# Mutating an antibody Fv against methylmalonyl-CoA epimerase

The target was a bacterial methylmalonyl-CoA epimerase.

Target sequence: MMELKKIDHIGIAVSDLDSAKRFYTSALGLKVEREETLQGMRIAFIPVGGVNLELIQSDTEEGVIAKFIAKRGEGVHHIAYEVADVSAALDELKAQGVKLVDEVPRAGAHGTEVAFVHPKSSYGVLSELVGRKQGG

Starting Fv, numbered sequentially along each chain: VH: EVQLVESGGGLVQPGGSLRLSCAASGFDLTFYEMHWVRQAPGKGLEWLGEILDELDYKDYADSVKGRFTISADTSKNTAYLQMNSLRAEDTAVYYCARDNDKTPTISLDYWGQGTLVTVSS VL: DIQMTQSPSSLSASVGDRVTITCRASQDIKDKLAWYQQKPGKAPKLLIYSASTLASGVPSRFSGSGSGTDFTLTISSLQPEDFATYYCQQGFSNTPTFGQGTKVEIK

A model of the two together, with the target as the first chain:
């Protein structure tokens, strides 16, 4: 039985990361915990009550974030759920006929495992499963 | 009006390569799942794979994985099927089709007319 | 892969007859079944999706029923233009599969 622990993060597609950060820091009083560059994307991590807001800017015109913005504008790109075991969660979703982007886990940031659920089964919301390794 | 037009079929020798095109009109191919399906002469339908360009998502049937590649050129609103290392059993009419966006299940509501590929020495 | 088995492989019927074609899946596929009609030399045409939903422009004499593993396509009053081969297809898994087809011949 898949057990969703919590929303791990919300990915937010933005055109200009520096401007978007100023809204969250200056207007909302939040703090950027860290920033990373990963696979042609700049990502700012903003923790809020145990959930990260991830502001994502694409450095290319060809990636999934850039395509999302071209079609839909800036906004919420995906919602990620923490699960105990990504592989087991995927098996349960397959058994229910849920369409998957990733049928097996792949490496995510900071030692996580991740897999995306196809939005066709989730009414247009791109969903991500995140498995965190236990730190010792 | 939604239309799909396949092209690029023909006669090719075993071991050869061929690229099929699926020109879409009446919708933006970027945002729809596009599928390839083939039908050998006198036989049934076999799904080959799909692409959703919006997500950089592709998937393939085991029977063609490693030999066939699906791609899209969204500036031309066209999907492609690159077929390599062709074999006699690849002889078929090849269809492209659009996924039905009215259901969370895979079903194919628009099809092209098909293009014949014959693999023969 | 999920195996789809159609029955019968072929049938002959007269205009006006009620025709029934069955499709069995090798595992529970919920309602994730589609039916297609294919006439000689033409591409398949979607008739029914989600087991029972009639596709746009399809005559109301076509209907679908079933869930789980057993599904039925019914033509309530066969017309001359219904001569064709009919295919079921599961859309439950990421790898859709088709039944082997049922050829309907008009007497």
């Amino acid at each position: 039985m898949m057990e969703l622990k919590k929303i791990d993060h919300i990915g937010i597609a933005v055109s200009d990361l520096d401007s978007a950060k100023r809204f969250y820091t200056s207007a909302l009083g939040l703090k950027v915990e860290r920033e990373e560059t990963l696979q042609g994307m700049r990502i700012a991590f903003i923790p809020v009550g145990g959930v990260n807001l991830e502001l994502i800017q694409s450095d290319t015109e060809e990636g999934v974030i850039a395509k999302f913005i071209a079609k839909r504008g800036e906004g919420v790109h995906h919602i990620a759920y923490e699960v105990a075991d990504v592989s087991a969660a995927l098996d349960e979703l397959k058994a229910q006929g849920v369409k998957l982007v990733d049928e097996v886990p792949r490496a995510g940031a900071h030692g996580t495992e991740v897999a995306f659920v196809h939005p066709k089964s989730s009414y247009g919301v791109l969903s991500e499963l995140v498995g965190r390794k236990q730190g010792g | 009006e939604v239309q799909l037009v396949e092209s690029g079929g023909g006669l090719v020798q075993p071991g050869g390569s061929l690229r099929l095109s699926c020109a879409a009109s009446g919708f933006d191919l970027t945002f729809y799942e596009m599928h390839w399906v083939r039908q050998a002469p006198g036989k049934g339908l076999e799904w080959l794979g799909e692409i959703l360009d919006e997500l950089d998502y592709k998937d393939y049937a085991d029977s063609v994985k490693g030999r066939f590649t699906i791609s899209a050129d969204t500036s031309k609103n066209t999907a492609y099927l690159q077929m390599n290392s062709l074999r006699a059993e690849d002889t078929a009419v090849y269809y492209c089709a659009r996924d039905n966006d009215k259901t969370p299940t895979i079903s194919l509501d628009y099809w092209g007319q098909g293009t014949l590929v014959t693999v023969s020495s | 892969d999920i195996q789809m088995t159609q029955s019968p492989s072929s049938l002959s019927a007269s205009v006006g007859d009620r025709v029934t074609i069955t499709c069995r899946a090798s595992q529970d596929i919920k309602d994730k079944l589609a039916w297609y009609q294919q006439k000689p030399g033409k591409a398949p045409k979607l008739l029914i999706y989600s087991a029972s939903t009639l596709a746009s422009g399809v005559p109301s004499r076509f209907s679908g029923s079933g869930s789980g593993t057993d599904f039925t396509l019914t033509i309530s009053s066969l017309q001359p233009e219904d001569f064709a081969t009919y295919y079921c297809q599961q859309g439950f898994s990421n790898t859709p599969t088709f039944g082997q087809g049922t050829k309907v011949e008009i007497k």

All structures and binding outcomes described here were computed, not measured.

## Step 1: light-chain position 30

Predicted binding remained comparable after K to S at light-chain position 30, in CDR-L1. The lysine had only grazed target Q96, and serine made no lasting contact, so there was apparently little to lose locally. Some distant contacts shifted too, without changing the outcome. The starting design remained the parent, the best design so far and the basis for the next step.

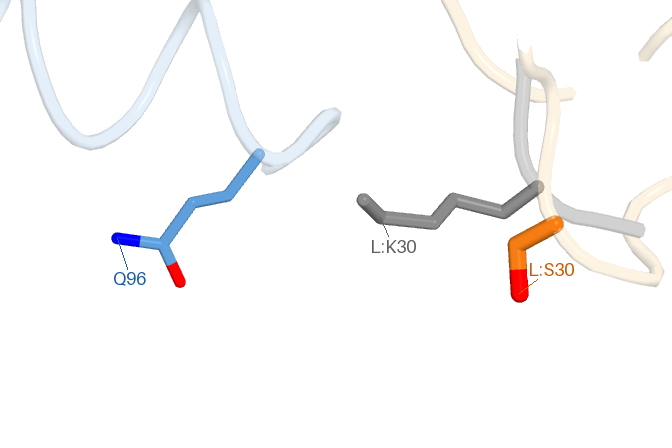
K to S at light-chain position 30 beside target Q96, with the old side chain gray, the new one orange and the target blue. Dashes in these pictures mark polar contacts in a single prediction; the text goes by what most predictions agree on, which may be fewer bonds.

## Step 2: light-chain positions 32 and 92

With K to G at light-chain position 32 and F to R at light-chain position 92, the modelled hold on the target loosened sharply. In the parent, light-chain K32 in CDR-L1 had brushed target Q96 and G97, while light-chain F92 in CDR-L3 lay against target A95, Q96 and G97. The mutant could not be placed reliably on the target, so its contacts were unknown. Replacing an aromatic surface with a charge may have hurt, as may a more flexible CDR-L1. Neither mutation was kept.

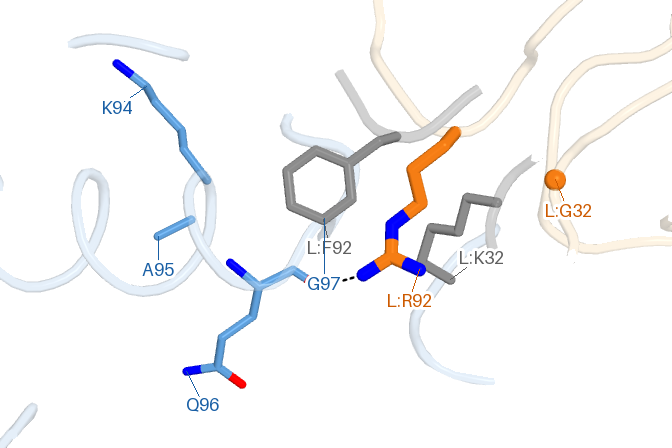
K to G at light-chain position 32 and F to R at position 92, with target K94, A95, Q96 and G97.

## Step 3: heavy-chain position 103

After T to I at heavy-chain position 103, the binder was expected to grip about as tightly as the parent. This CDR-H3 residue hydrogen-bonded to target K120 through its backbone before and after, which probably explains why the side chain mattered little. The parent was retained.

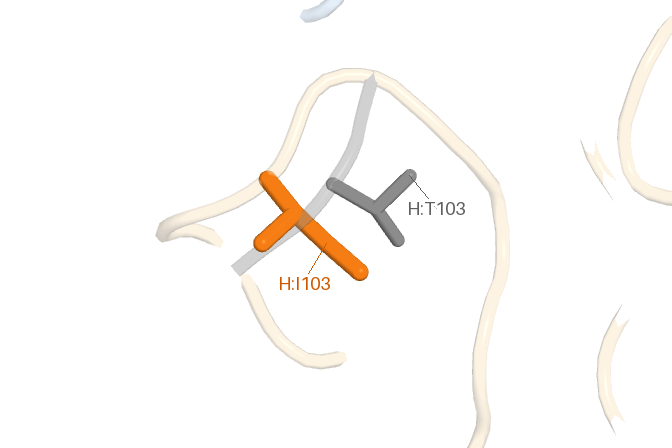
T to I at heavy-chain position 103, with no target residue near enough to be drawn.

## Step 4: heavy-chain positions 53 and 106

Calculations indicated that D to Q at heavy-chain position 53, together with I to Q at heavy-chain position 106, was neutral toward complex formation. In CDR-H2, position 53 gave up its salt bridge and backbone hydrogen bond to target K67. In CDR-H3, the new glutamine packed against and hydrogen-bonded to target K99, which isoleucine had hardly reached. The gain may have offset the loss. Neither mutation was carried forward.

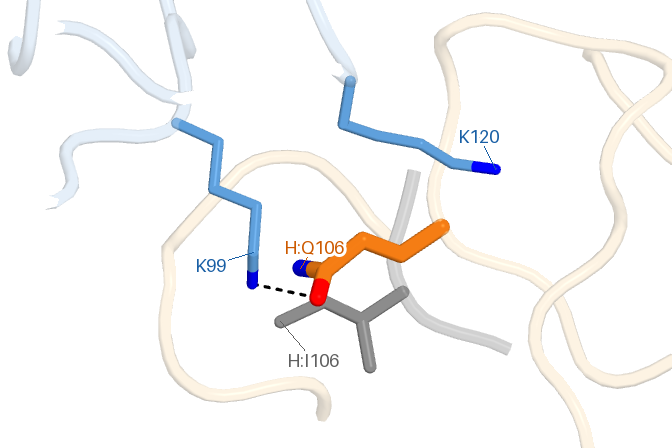
I to Q at heavy-chain position 106, with target K99 and K120.

## Step 5: heavy-chain positions 54 and 104

After E to H at heavy-chain position 54 and P to E at heavy-chain position 104, predicted binding deteriorated. Heavy-chain E54 in CDR-H2 had formed salt bridges with target K71 and R72, whereas histidine only skimmed target V64 and K67. Position 104 in CDR-H3 stayed at the fringe of the interface. Losing an acid opposite a basic helix was the likelier cause, although the mutations were not tested separately. Both were dropped.

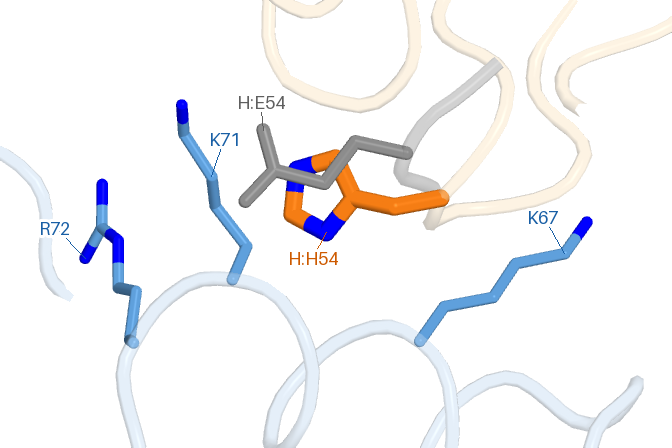
E to H at heavy-chain position 54, with target K67, K71 and R72.

## Step 6: heavy-chain position 99

With D to N at heavy-chain position 99, the computed hold loosened. This CDR-H3 aspartate had formed a salt bridge with target K120, which asparagine scarcely contacted. Heavy-chain Y57 also lost its packing against target H118. Because asparagine is nearly the same shape as aspartate but uncharged, the result pointed to a need for negative charge here. The aspartate stayed.

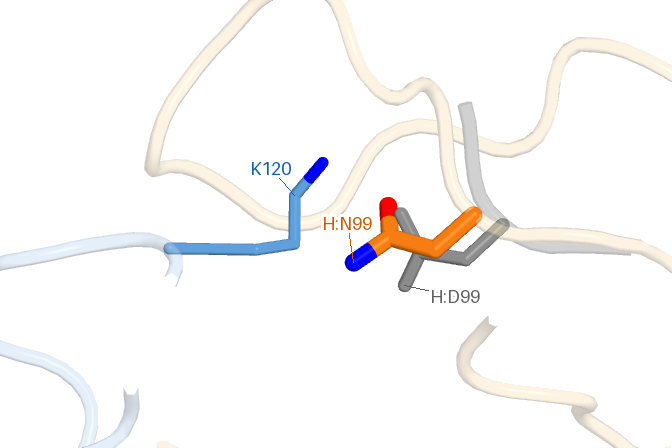
D to N at heavy-chain position 99, with target K120.

## Step 7: heavy-chain positions 57 and 100

Once Y to W at heavy-chain position 57 and N to I at heavy-chain position 100 were made, the predicted grip roughly matched the parent's. In CDR-H2, tryptophan preserved tyrosine's packing against target V101 and H118, reached target K99 and hydrogen-bonded to the V101 backbone. In CDR-H3, position 100 kept its backbone hydrogen bond to target K120. The contacts did not explain why the additions brought no benefit, and the parent stood.

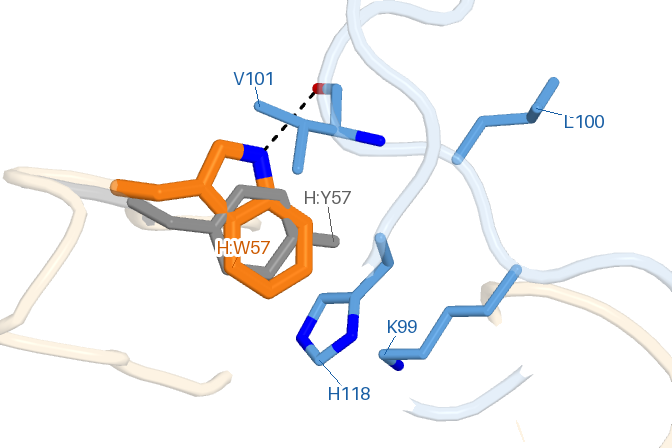
Y to W at heavy-chain position 57, with target K99, L100, V101 and H118.

## Step 8: light-chain position 92

In the calculations, F to L at light-chain position 92 disfavored complex formation. Phenylalanine had covered target A95, Q96 and G97, where a helix gives way to a loop, but leucine rested only on G97. Elsewhere, heavy-chain Y57 lost its packing with target H118, while heavy-chain P104 gained some with target K120. Both side chains at position 92 were hydrophobic, so the broad, flat ring seemed to be what counted. Phenylalanine was retained.

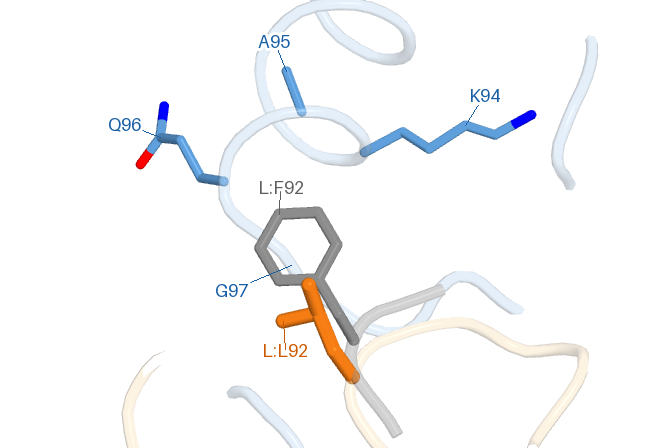
F to L at light-chain position 92, with target K94, A95, Q96 and G97.

## Step 9: heavy-chain positions 33 and 103

After E to S at heavy-chain position 33 and T to Q at heavy-chain position 103, predicted binding remained comparable. The CDR-H1 glutamate had formed a salt bridge with target K99 and had both packed against and hydrogen-bonded to target H118. Serine merely brushed H118. Position 103 again kept its backbone bond to target K120. The glutamate thus appeared less valuable than its contacts suggested. Neither mutation was adopted.

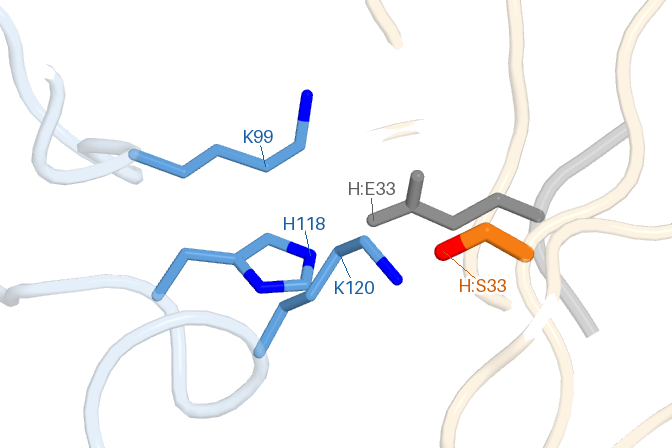
E to S at heavy-chain position 33, with target K99, H118 and K120.

## Step 10: heavy-chain position 33

With E to D at heavy-chain position 33, the modelled hold tightened. Aspartate kept the hydrogen bond to target H118 but lost the packing there and the salt bridge to target K99. Meanwhile heavy-chain F31, L52 and Y57 gained packing against target R72, H118 and K99, respectively, and light-chain N94 stopped packing against target E103. The shorter acid may have let its neighbors settle closer while preserving a bond that serine lacked. This design became the parent.

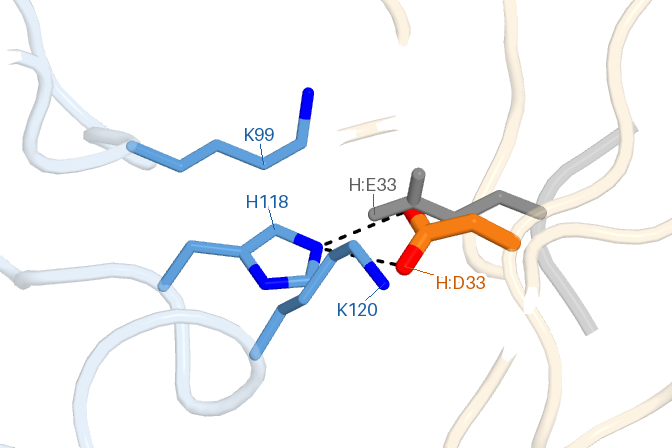
E to D at heavy-chain position 33, with target K99, H118 and K120.

## Step 11: heavy-chain position 56 and light-chain position 30

Once D to W at heavy-chain position 56 and K to I at light-chain position 30 were made, the binder was expected to grip more loosely than the parent. The CDR-H2 aspartate had packed against target V64 and formed a salt bridge with target K67. Tryptophan spread over target G63, V64 and K67 but could not pair with the charge. Light-chain position 30 rested on target Q96 either way. The extra packing plausibly failed to repay the lost salt bridge, though neither mutation was isolated. Both were discarded.

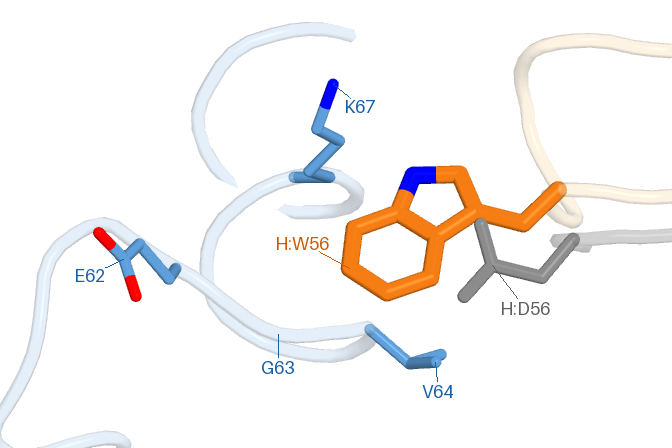
D to W at heavy-chain position 56, with target E62, G63, V64 and K67.

## Step 12: heavy-chain positions 55 and 104

Calculations indicated that L to I at heavy-chain position 55, with P to H at heavy-chain position 104, favored complex formation. In CDR-H2, isoleucine sat against hydrophobic target P119 and L126, as leucine had. The parent's proline had packed against target S121 and Y123, while histidine kept the Y123 contact and hydrogen-bonded to the backbone of target K120. That bond may have helped, but so might a better fit of isoleucine. Both mutations entered the parent.

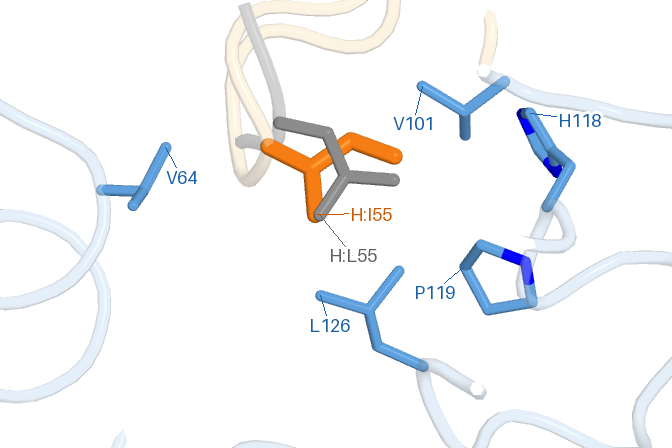
L to I at heavy-chain position 55, with target V64, V101, H118, P119 and L126.

## Step 13: heavy-chain position 29 and light-chain position 93

After L to V at heavy-chain position 29 and S to G at light-chain position 93, predicted binding improved. Position 29 in CDR-H1 had no persistent target contact in either form. Nor had the CDR-L3 serine, but glycine made a backbone-to-backbone hydrogen bond with target G97. New hydrogen bonds also joined light-chain K30 to target Q96, light-chain N94 to target K99 and heavy-chain D53 to target K67, although heavy-chain L52 lost its packing with target H118. Glycine's conformational freedom may have brought the loop closer, but a contribution from valine could not be excluded. Both were carried forward.

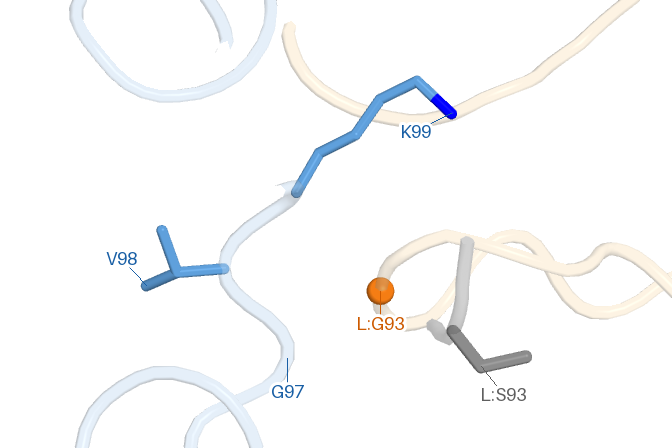
S to G at light-chain position 93, with target G97, V98 and K99.

## Step 14: heavy-chain position 55 and light-chain position 94

With I to N at heavy-chain position 55 and N to D at light-chain position 94, the computed hold loosened greatly. Polar asparagine at position 55 largely gave up the packing against target P119 and L126. Light-chain N94 in CDR-L3 had packed against target K99 and L100 and hydrogen-bonded to them and to target E103. Aspartate kept only the bond to the L100 backbone and put a negative charge beside E103. Either mutation could have been costly, and neither was kept.

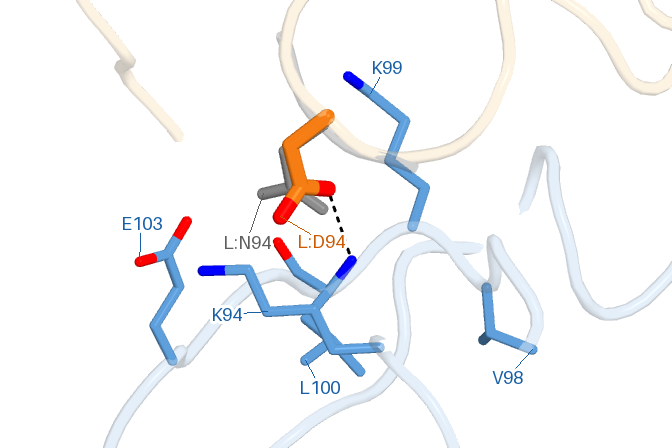
N to D at light-chain position 94, with target K94, V98, K99, L100 and E103.

## Step 15: heavy-chain position 33 and light-chain position 94

Once D to N at heavy-chain position 33 and N to D at light-chain position 94 were made, the predicted grip was far looser than the parent's. Heavy-chain N33 preserved the hydrogen bond to target H118, while light-chain D94 again shed contacts and faced the like charge of target E103. This large loss and the previous one shared that aspartate, making it the main suspect, although it was never tried alone. The parent was unchanged.

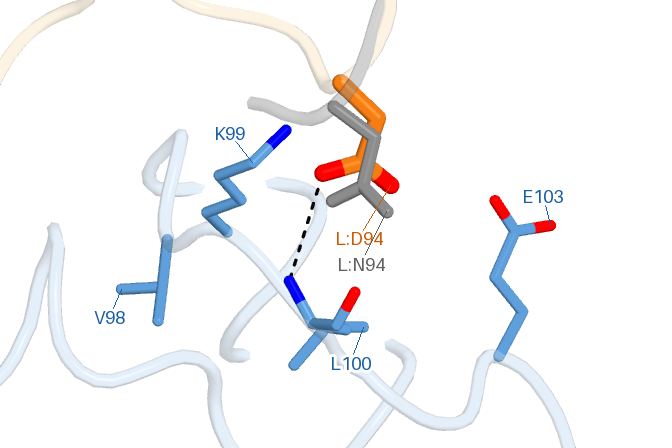
N to D at light-chain position 94, with target V98, K99, L100 and E103.

## Step 16: heavy-chain position 101 and light-chain position 92

In the calculations, D to W at heavy-chain position 101, with F to Y at light-chain position 92, was neutral toward complex formation. Position 101 in CDR-H3 only grazed target K120 with either side chain. Tyrosine kept the packing against target Q96 and G97, though not A95, and hydrogen-bonded to the backbone along that stretch. Such bonds replace ones to water, which may have limited their value. Neither mutation was adopted.

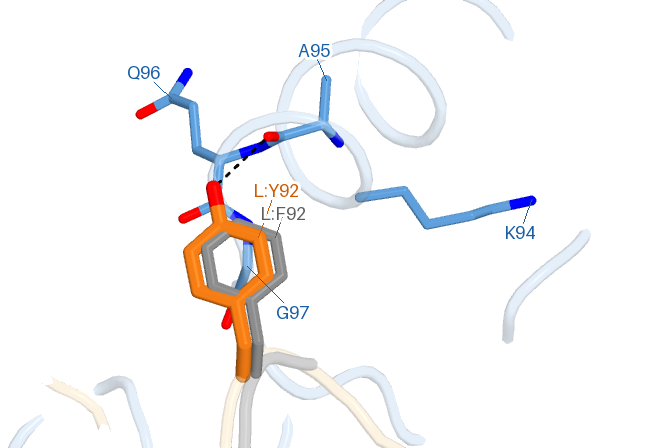
F to Y at light-chain position 92, with target K94, A95, Q96 and G97.

## The final design

The best design came from step 13 and was predicted to bind far better than the start, with a confidently modelled interface. Its heavy chain carried L to V at position 29, E to D at 33, L to I at 55 and P to H at 104, and its light chain carried S to G at position 93.

Final sequence: VH: EVQLVESGGGLVQPGGSLRLSCAASGFDVTFYDMHWVRQAPGKGLEWLGEILDEIDYKDYADSVKGRFTISADTSKNTAYLQMNSLRAEDTAVYYCARDNDKTHTISLDYWGQGTLVTVSS VL: DIQMTQSPSSLSASVGDRVTITCRASQDIKDKLAWYQQKPGKAPKLLIYSASTLASGVPSRFSGSGSGTDFTLTISSLQPEDFATYYCQQGFGNTPTFGQGTKVEIK

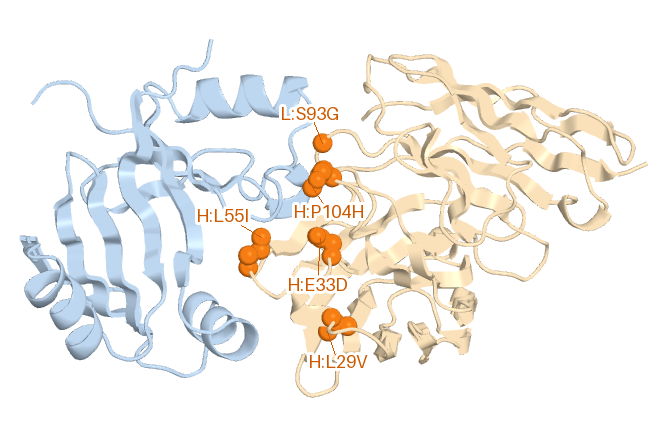
The whole final complex, with the target pale blue, the binder pale orange and side chains that differ from the start as orange spheres.

## What this target wants from a binder

The predictions favored acids facing the target's basic residues. The clearest case was heavy-chain D99 against target K120, with support from paired mutations for heavy-chain E54 and D56 along the target helix bearing K67, K71 and R72. At heavy-chain position 33, they preferred a short aspartate bonding to target H118 over a longer glutamate.

For packing, they favored an aromatic ring at light-chain position 92 and, less certainly, a branched hydrophobic residue at heavy-chain position 55. Tyrosine and tryptophan both appeared acceptable at heavy-chain position 57. Heavy-chain H104 and light-chain G93 bonded to the target's backbone, and each was favored alongside a partner mutation. Heavy-chain positions 100 and 103 worked through their own backbones and tolerated the side chains tried.

The predictions also favored keeping a neutral asparagine at light-chain position 94. They argued against placing an acid there beside target E103, removing the ring at light-chain position 92, or neutralizing heavy-chain D99.